Client: My target is a GDSL-type esterase/lipase family protein from Lactococcus, possibly one domain of it: MVLHGINGDDTYGGLLRLKYVLEEEADLNFIFFGANDASPYHLIRPAEFRENLLKMISQLGVERTVLITPPFYNDDEPTHYSKLSEVELFREVILNLGKEKSLKVIDIFQIMKSSENPKNLLRADGLHFTSRAYELLVREILSVIKNP

The starting minibinder is: NDGREIFKRMLQEAIEEEAKNNNDEELLNRKITIVGVPGPDEELLRRMKEEGLSEEEAEEILEEFQELYEEYRKELAEEVEDEEEEQ

Backbone model:
Amino acid sequence: MVLHGINGDDTYGGLLRLKYVLEEEADLNFIFFGANDASPYHLIRPAEFRENLLKMISQLGVERTVLITPPFYNDDEPTHYSKLSEVELFREVILNLGKEKSLKVIDIFQIMKSSENPKNLLRADGLHFTSRAYELLVREILSVIKNP
Amino acid sequence: NDGREIFKRMLQEAIEEEAKNNNDEELLNRKITIVGVPGPDEELLRRMKEEGLSEEEAEEILEEFQELYEEYRKELAEEVEDEEEEQ
Repeated sequence: MVLHGINGDDTYGGLLRLKYVLEEEADLNFIFFGANDASPYHLIRPAEFRENLLKMISQLGVERTVLITPPFYNDDEPTHYSKLSEVELFREVILNLGKEKSLKVIDIFQIMKSSENPKNLLRADGLHFTSRAYELLVREILSVIKNP
Repeated sequence: NDGREIFKRMLQEAIEEEAKNNNDEELLNRKITIVGVPGPDEELLRRMKEEGLSEEEAEEILEEFQELYEEYRKELAEEVEDEEEEQ
């Protein structure tokens, strides 16, 4: 298992590094963007996010690509980061691509939001995952790996 | 980055435990990548958390990062065009 991620990363950054991802020749590639793309300072529109994801899917292959939605945030905490409503727009792009291309999708946003206490899945800053949030994501990834 | 290391460790341990419990060696051999991990821009967060920051100063920092990402995207677009012309 190899991680290709940088903090603050968006789909443009993902495209720059895609050649290194392709060199791994992995059986499955989990694509986990949207949180930073939705931010007010990256200035990425949902249409651009969609096009960037399509470029990644085209190169990786539909059968080897799994999309993960951006996560739920606790926006009761003051942050100068993404609005939850903006994150949901980018989540919808991923869900629509999953349907259009018959891709596997992990809707981690919905899984977190439907938990009994969704806000407790996040640390005090409302952004970083607790161990419990990581456990939810790990379970979903493992489920896909087991049933490719 | 503490969160990514926790995630990596938890996923690897979960894969190993599942393979052991089901005697599934093929699961251990399956190669996966995770591309992009949801982490905030740490430099932006560091600057936004500075003590005594006014609302006006916060807006200026956000505008600065907007400009950086606009410039970054322009450079990426130019690199793609140059590579296409070399073909």

Where does it sit?

Consultant: The binder's first helix lies against the target helix running from Y134 to K146. Its strand pairs with target V2, H4, L28, F30 and F32, and its fourth helix covers target Y12, L16 and Y41 to L43. All structures and binding effects here come from prediction, not laboratory tests. Swaps always refer to the binder, and each mutant is compared with the incumbent, the best design so far.

Client: In the fourth helix, Y69 touches target Y41 and H42, and E70 touches target L43. How do Y69F and E70Q change affinity?

Consultant: They probably leave it unchanged, so the starting design stays. F69 keeps both contacts, suggesting the hydroxyl is dispensable, while Q70 only grazes the target.

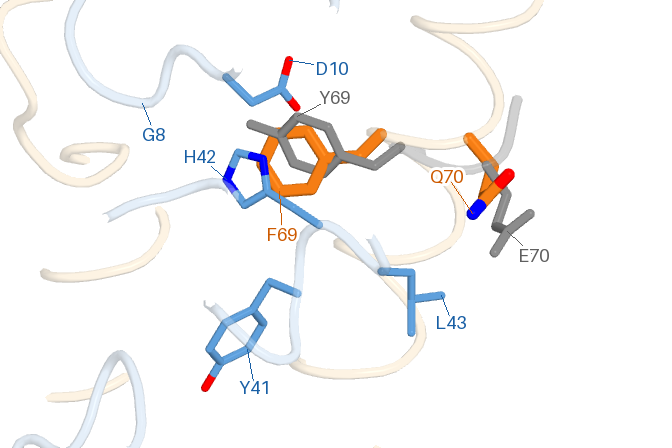
Y69F and E70Q near target Y41, H42 and L43, with old side chains gray, new ones orange and target residues blue. Throughout, dashed lines are the polar contacts of just the one model drawn; the text counts only contacts that most of the models share.

Client: Loop residue D41 rests on target Y41, and E42 brushes target N7 and H128. Frankly, are D41E and E42Y good or bad news?

Consultant: Bad news: predicted binding suffers. E41 moves to target G8 and N36, and Y42 meets target L127 and H128. Binder G39 loses its backbone bond to target G8, so the larger side chains may unsettle the loop.

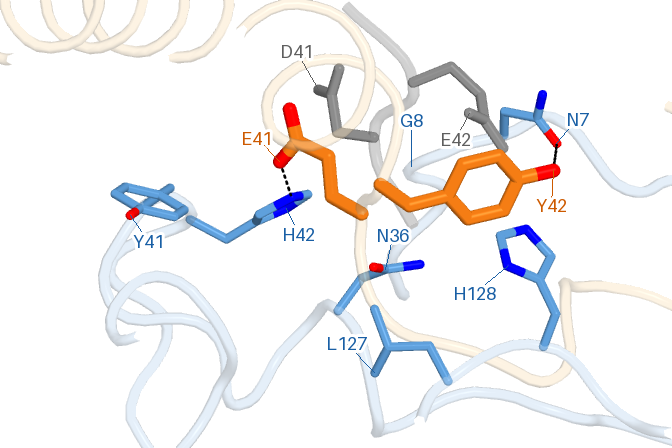
D41E and E42Y near target G8, N36, Y41, L127 and H128.

Client: First-helix L11 contacts target M1, V138 and I141. Were the binder to carry L11I, plus E70D beside target L43, how would it fare?

Consultant: Likely worse than the incumbent. I11 misses target I141, and D70 has no stable partner. Lost reach at either position could be responsible.

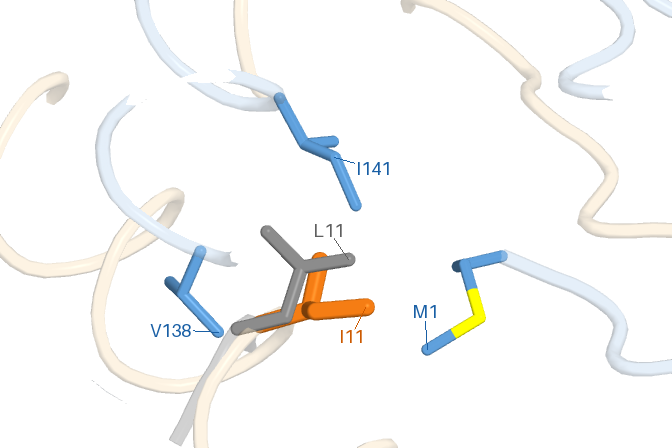
L11I near target M1, V138 and I141.

Client: Second-helix L27 leans on target I145 and K146, and strand residue I32 on target M1, F30 and I145. What do L27E and I32F do to affinity?

Consultant: They probably lower it sharply. E27 hardly reaches the target. F32 adds target L28, but binder I15 and R30 stop packing against target I145. Charge and extra bulk may both disturb this hydrophobic cluster.

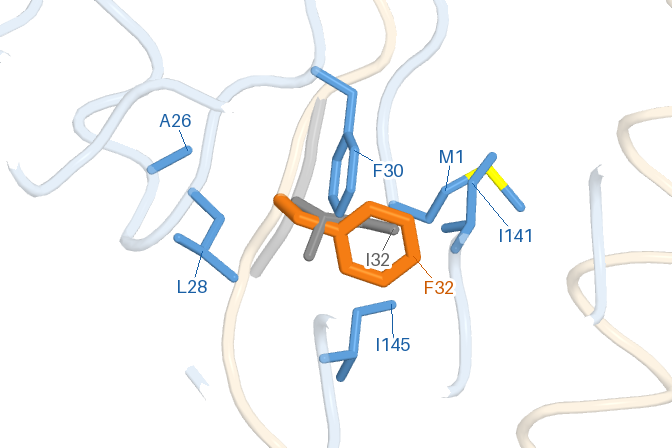
I32F near target M1, L28, F30 and I145.

Client: On the strand, K31 salt-bridges target E24, and V35 touches target V21, I31 and F33. Fourth-helix Y72 contacts target Y12, G13 and L16. What's the news on K31R, V35I and Y72I?

Consultant: Neutral, by prediction. R31 drops the salt bridge, I35 loses target I31, and I72 keeps only target Y12. The strand's backbone pairing survives, which may explain the tolerance.

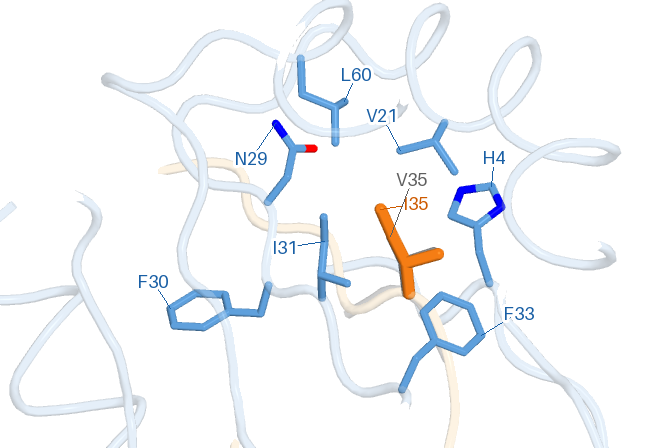
V35I near target V21, I31 and F33.

Client: Loop residue G39 makes backbone bonds to target G8 and N36. How would G39E fare, together with K31R beside target E24?

Consultant: Likely on par with the incumbent. R31 keeps the salt bridge here. E39 trades its old bonds for ones to target F129 and Y134, perhaps an even exchange.

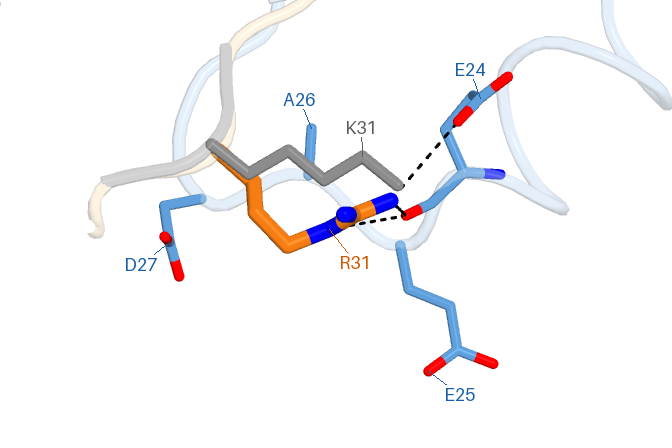
K31R near target E24, A26 and D27.

Client: In the fourth helix, L76 touches target Y12 and L16, and E79 skims L16. How do L76A and E79V affect affinity?

Consultant: They probably raise it, and this mutant becomes the incumbent. A76 keeps both partners, V79 settles on target L16, and binder V80 gains target L15 and K55. Smaller, nonpolar side chains may let the helix sit more snugly.

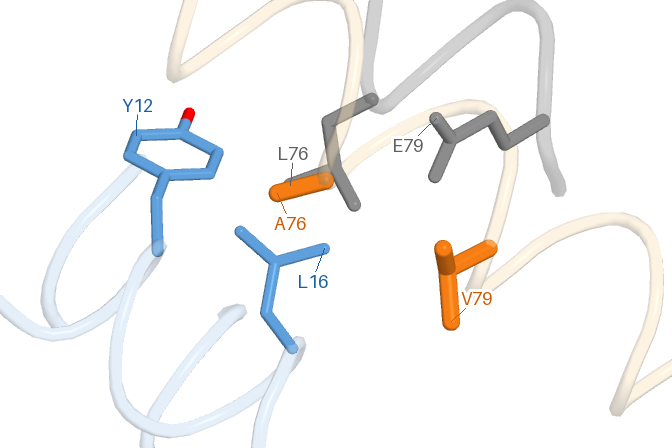
L76A and E79V near target Y12 and L16.

Client: First-helix G3 now grazes target Y134. V35 touches target H4, V21, I31 and F33, and loop residue V37 touches target G5. Are G3D, V35N and V37F good or bad news?

Consultant: Good news: predicted binding rises, and all three carry forward. D3 salt-bridges target R123 and hydrogen-bonds to Y134. N35 bonds to target R17 and the G14 backbone, while F37 spreads across target G5, I6, N7 and Y134. Each appears to find a fitting partner, but their shares can't be separated.

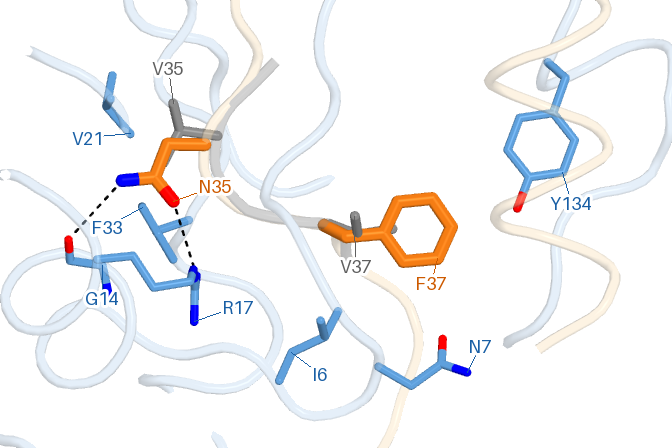
V35N and V37F near target I6, N7, G14, R17 and Y134.

Client: In the first helix, F7 nestles among target L3, Y134, L137, V138 and I141, and E18 salt-bridges target K146. Y72 touches target G13 and L16. How would F7H, E18L and Y72A fare?

Consultant: Likely far worse than the incumbent. H7 retains only target L3 and Y134, L18 forfeits the salt bridge, and A72 scarcely touches anything. Polar histidine may suit that greasy pocket poorly, though any of these losses could matter.

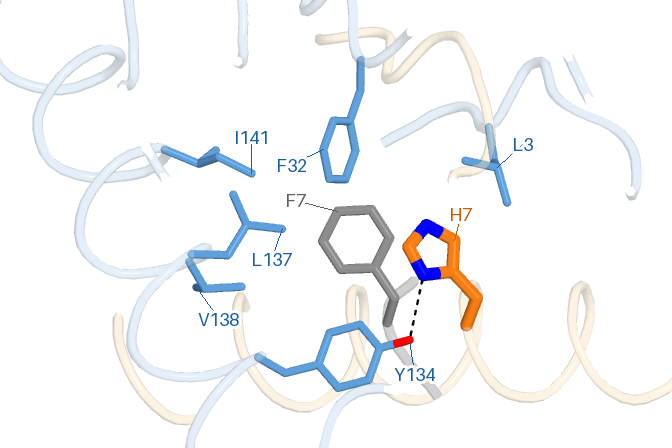
F7H near target L3, Y134, L137, V138 and I141.

Client: Strand residue T33 touches target H4, V21 and E24 and bonds to N29. E42 now bonds to target H128, and Y72 still meets target G13 and L16. What do T33Q, E42F and Y72F do to affinity?

Consultant: They probably lower it. Q33 adds bonds to target H4 and V21, and F72 gains target Y12, so extra contacts guarantee nothing. F42 cannot hydrogen-bond to target H128, one possible cost.

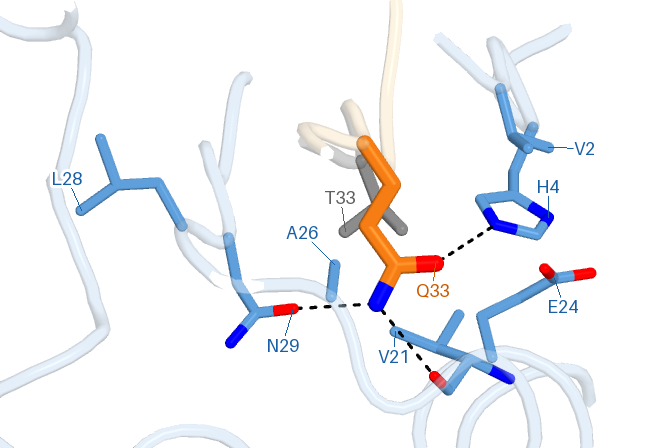
T33Q near target H4, V21, E24 and N29.

Client: N1 has no lasting contact now, F7 fills its pocket by target Y134, and first-helix I15 touches target I145. What's the news on N1D, F7R and I15V?

Consultant: Very bad: predicted binding falls steeply. D1 stays free, and V15 shifts to target L142. R7 bonds to target N7 and keeps only Y134 from the pocket, whose nonpolar walls presumably disfavor a charge.

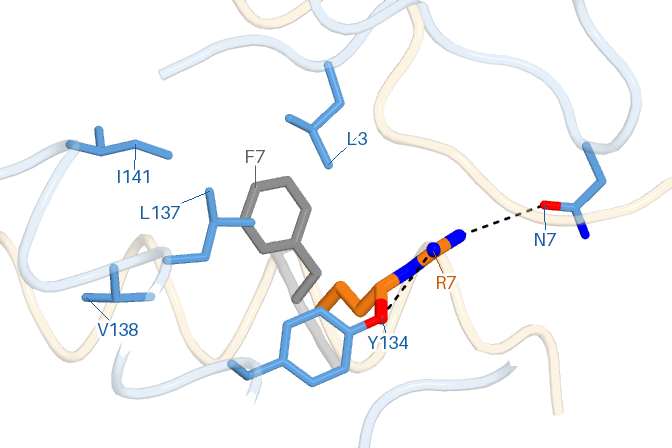
F7R near target N7, Y134, V138 and I141.

Client: Fourth-helix R73 touches target Y12 and bonds to the H42 backbone. How would R73H alone fare?

Consultant: Likely better, making it the incumbent. H73 hydrogen-bonds to target D10 and tucks against Y12, H42 and I44, while binder P40 and D41 gain target Y81. A compact polar ring seems to fit this niche better than long, flexible arginine.

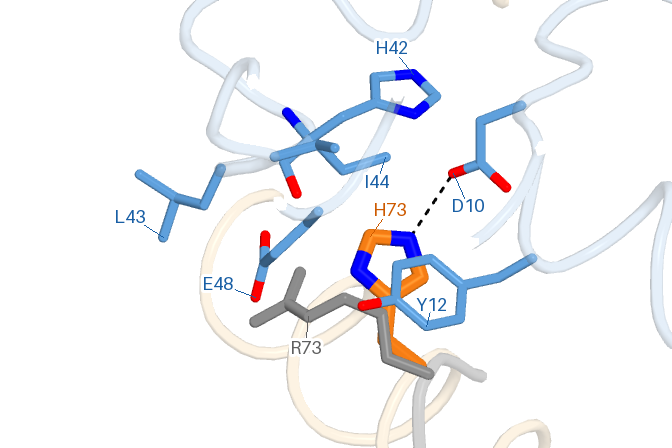
R73H near target D10, Y12, H42 and I44.

Client: Loop residue R30 touches target D27, I145 and P148, and fourth-helix L62 touches target P40 and Y41. How do R30W and L62I, with F7M in the Y134 pocket, change affinity?

Consultant: They probably leave it unchanged. W30 adds target L28, and I62 moves to target H80. M7 keeps only target L3 and Y134, so losing the other pocket contacts isn't always costly. Its flexible, nonpolar side chain may help, or the other swaps may compensate.

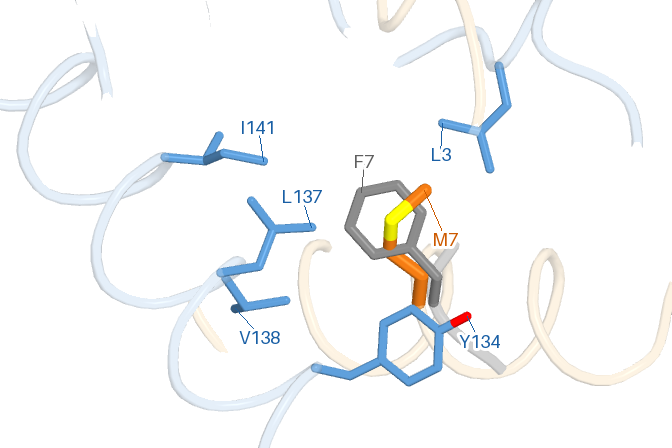
F7M near target L3, Y134, L137, V138 and I141.

Client: G39 still bonds to target G8 and N36, and A76 touches target Y12 and L16. Are G39E and A76Y good or bad news?

Consultant: Bad news, in the predictions. E39 keeps its bonds and adds target F129 and Y134, while binder D3 loses its bond to Y134. Y76 reaches target L15, which binder V80 loses. G39E was tolerated in an earlier background, so crowding at 76 is plausible but unproven.

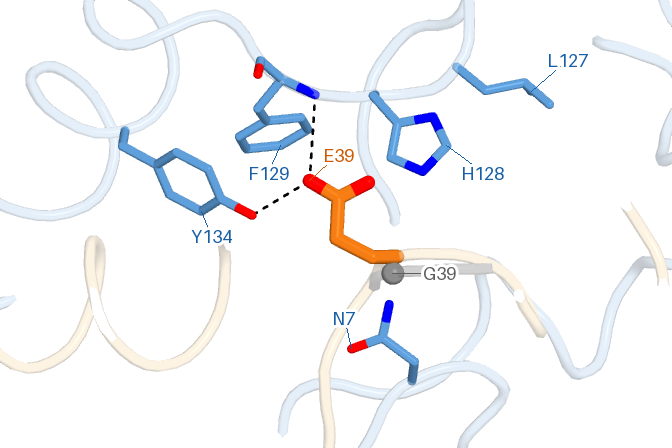
G39E near target H128, F129 and Y134.

Client: First-helix K8 touches target M1, T33 bonds to target N29, and fourth-helix E83 salt-bridges target K19. How would K8R, T33L and E83Q fare?

Consultant: Likely level with the incumbent. R8 adds target L3, L33 loses the N29 bond but gains target H4, and Q83 gives up the salt bridge. Added packing may offset those polar losses.

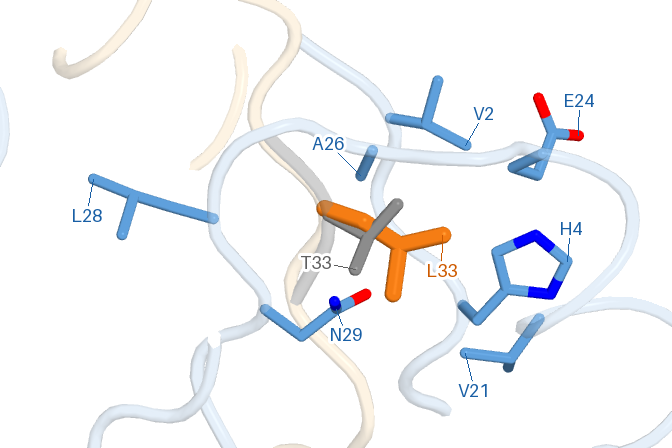
T33L near target H4, V21, E24 and N29.

Client: F7 occupies the pocket by target Y134, D41 contacts target Y81, and H73 bonds to target D10. What do F7W, D41L and H73V do to affinity?

Consultant: They probably lower it greatly, and the binder shifts position. W7 touches only target Y134 and I141, L41 leaves target Y81, and V73 has no stable contact. Tryptophan may be too large, but two other footholds vanish with it.

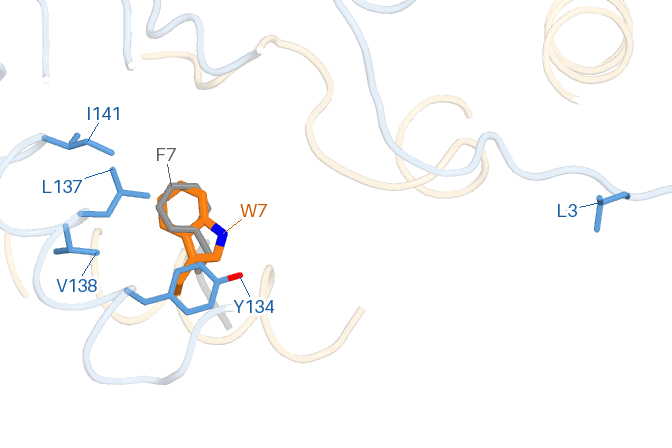
F7W near target L3, Y134, V138 and I141.

Client: Which design comes out best?

Consultant: The one carrying G3D, V35N, V37F, R73H, L76A and E79V, predicted to bind far better than the start, with a confidently modelled interface: NDDREIFKRMLQEAIEEEAKNNNDEELLNRKITINGFPGPDEELLRRMKEEGLSEEEAEEILEEFQELYEEYHKEAAEVVEDEEEEQ

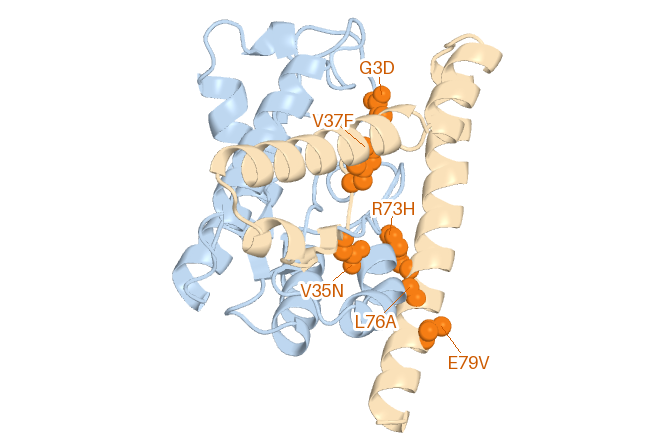
The final complex, with the target pale blue, the binder pale orange and side chains that differ from the start as orange spheres.

Client: So what does this target want?

Consultant: The predictions favor a binder strand paired through positions 31 to 35, beside hydrophobic F7, L11, I15, L27 and I32 covering the target face from Y134 to I145. They favor D3, N35 and F37 as a set: an acid for target R123, an amide for target R17 and a ring against target Y134. On the fourth helix, they favor small nonpolar residues at 76 and 79 over target L16, and histidine at 73 facing target D10, the only swap shown to help alone.

Binder positions 8, 31 and 69 appear to accept conservative swaps, and 7 may accept methionine. The predictions argue against histidine, arginine or tryptophan at 7, aromatics at 42, tyrosine at 76, replacing D41, and charge or bulk against target I145, though each warning rests on mutants with several swaps.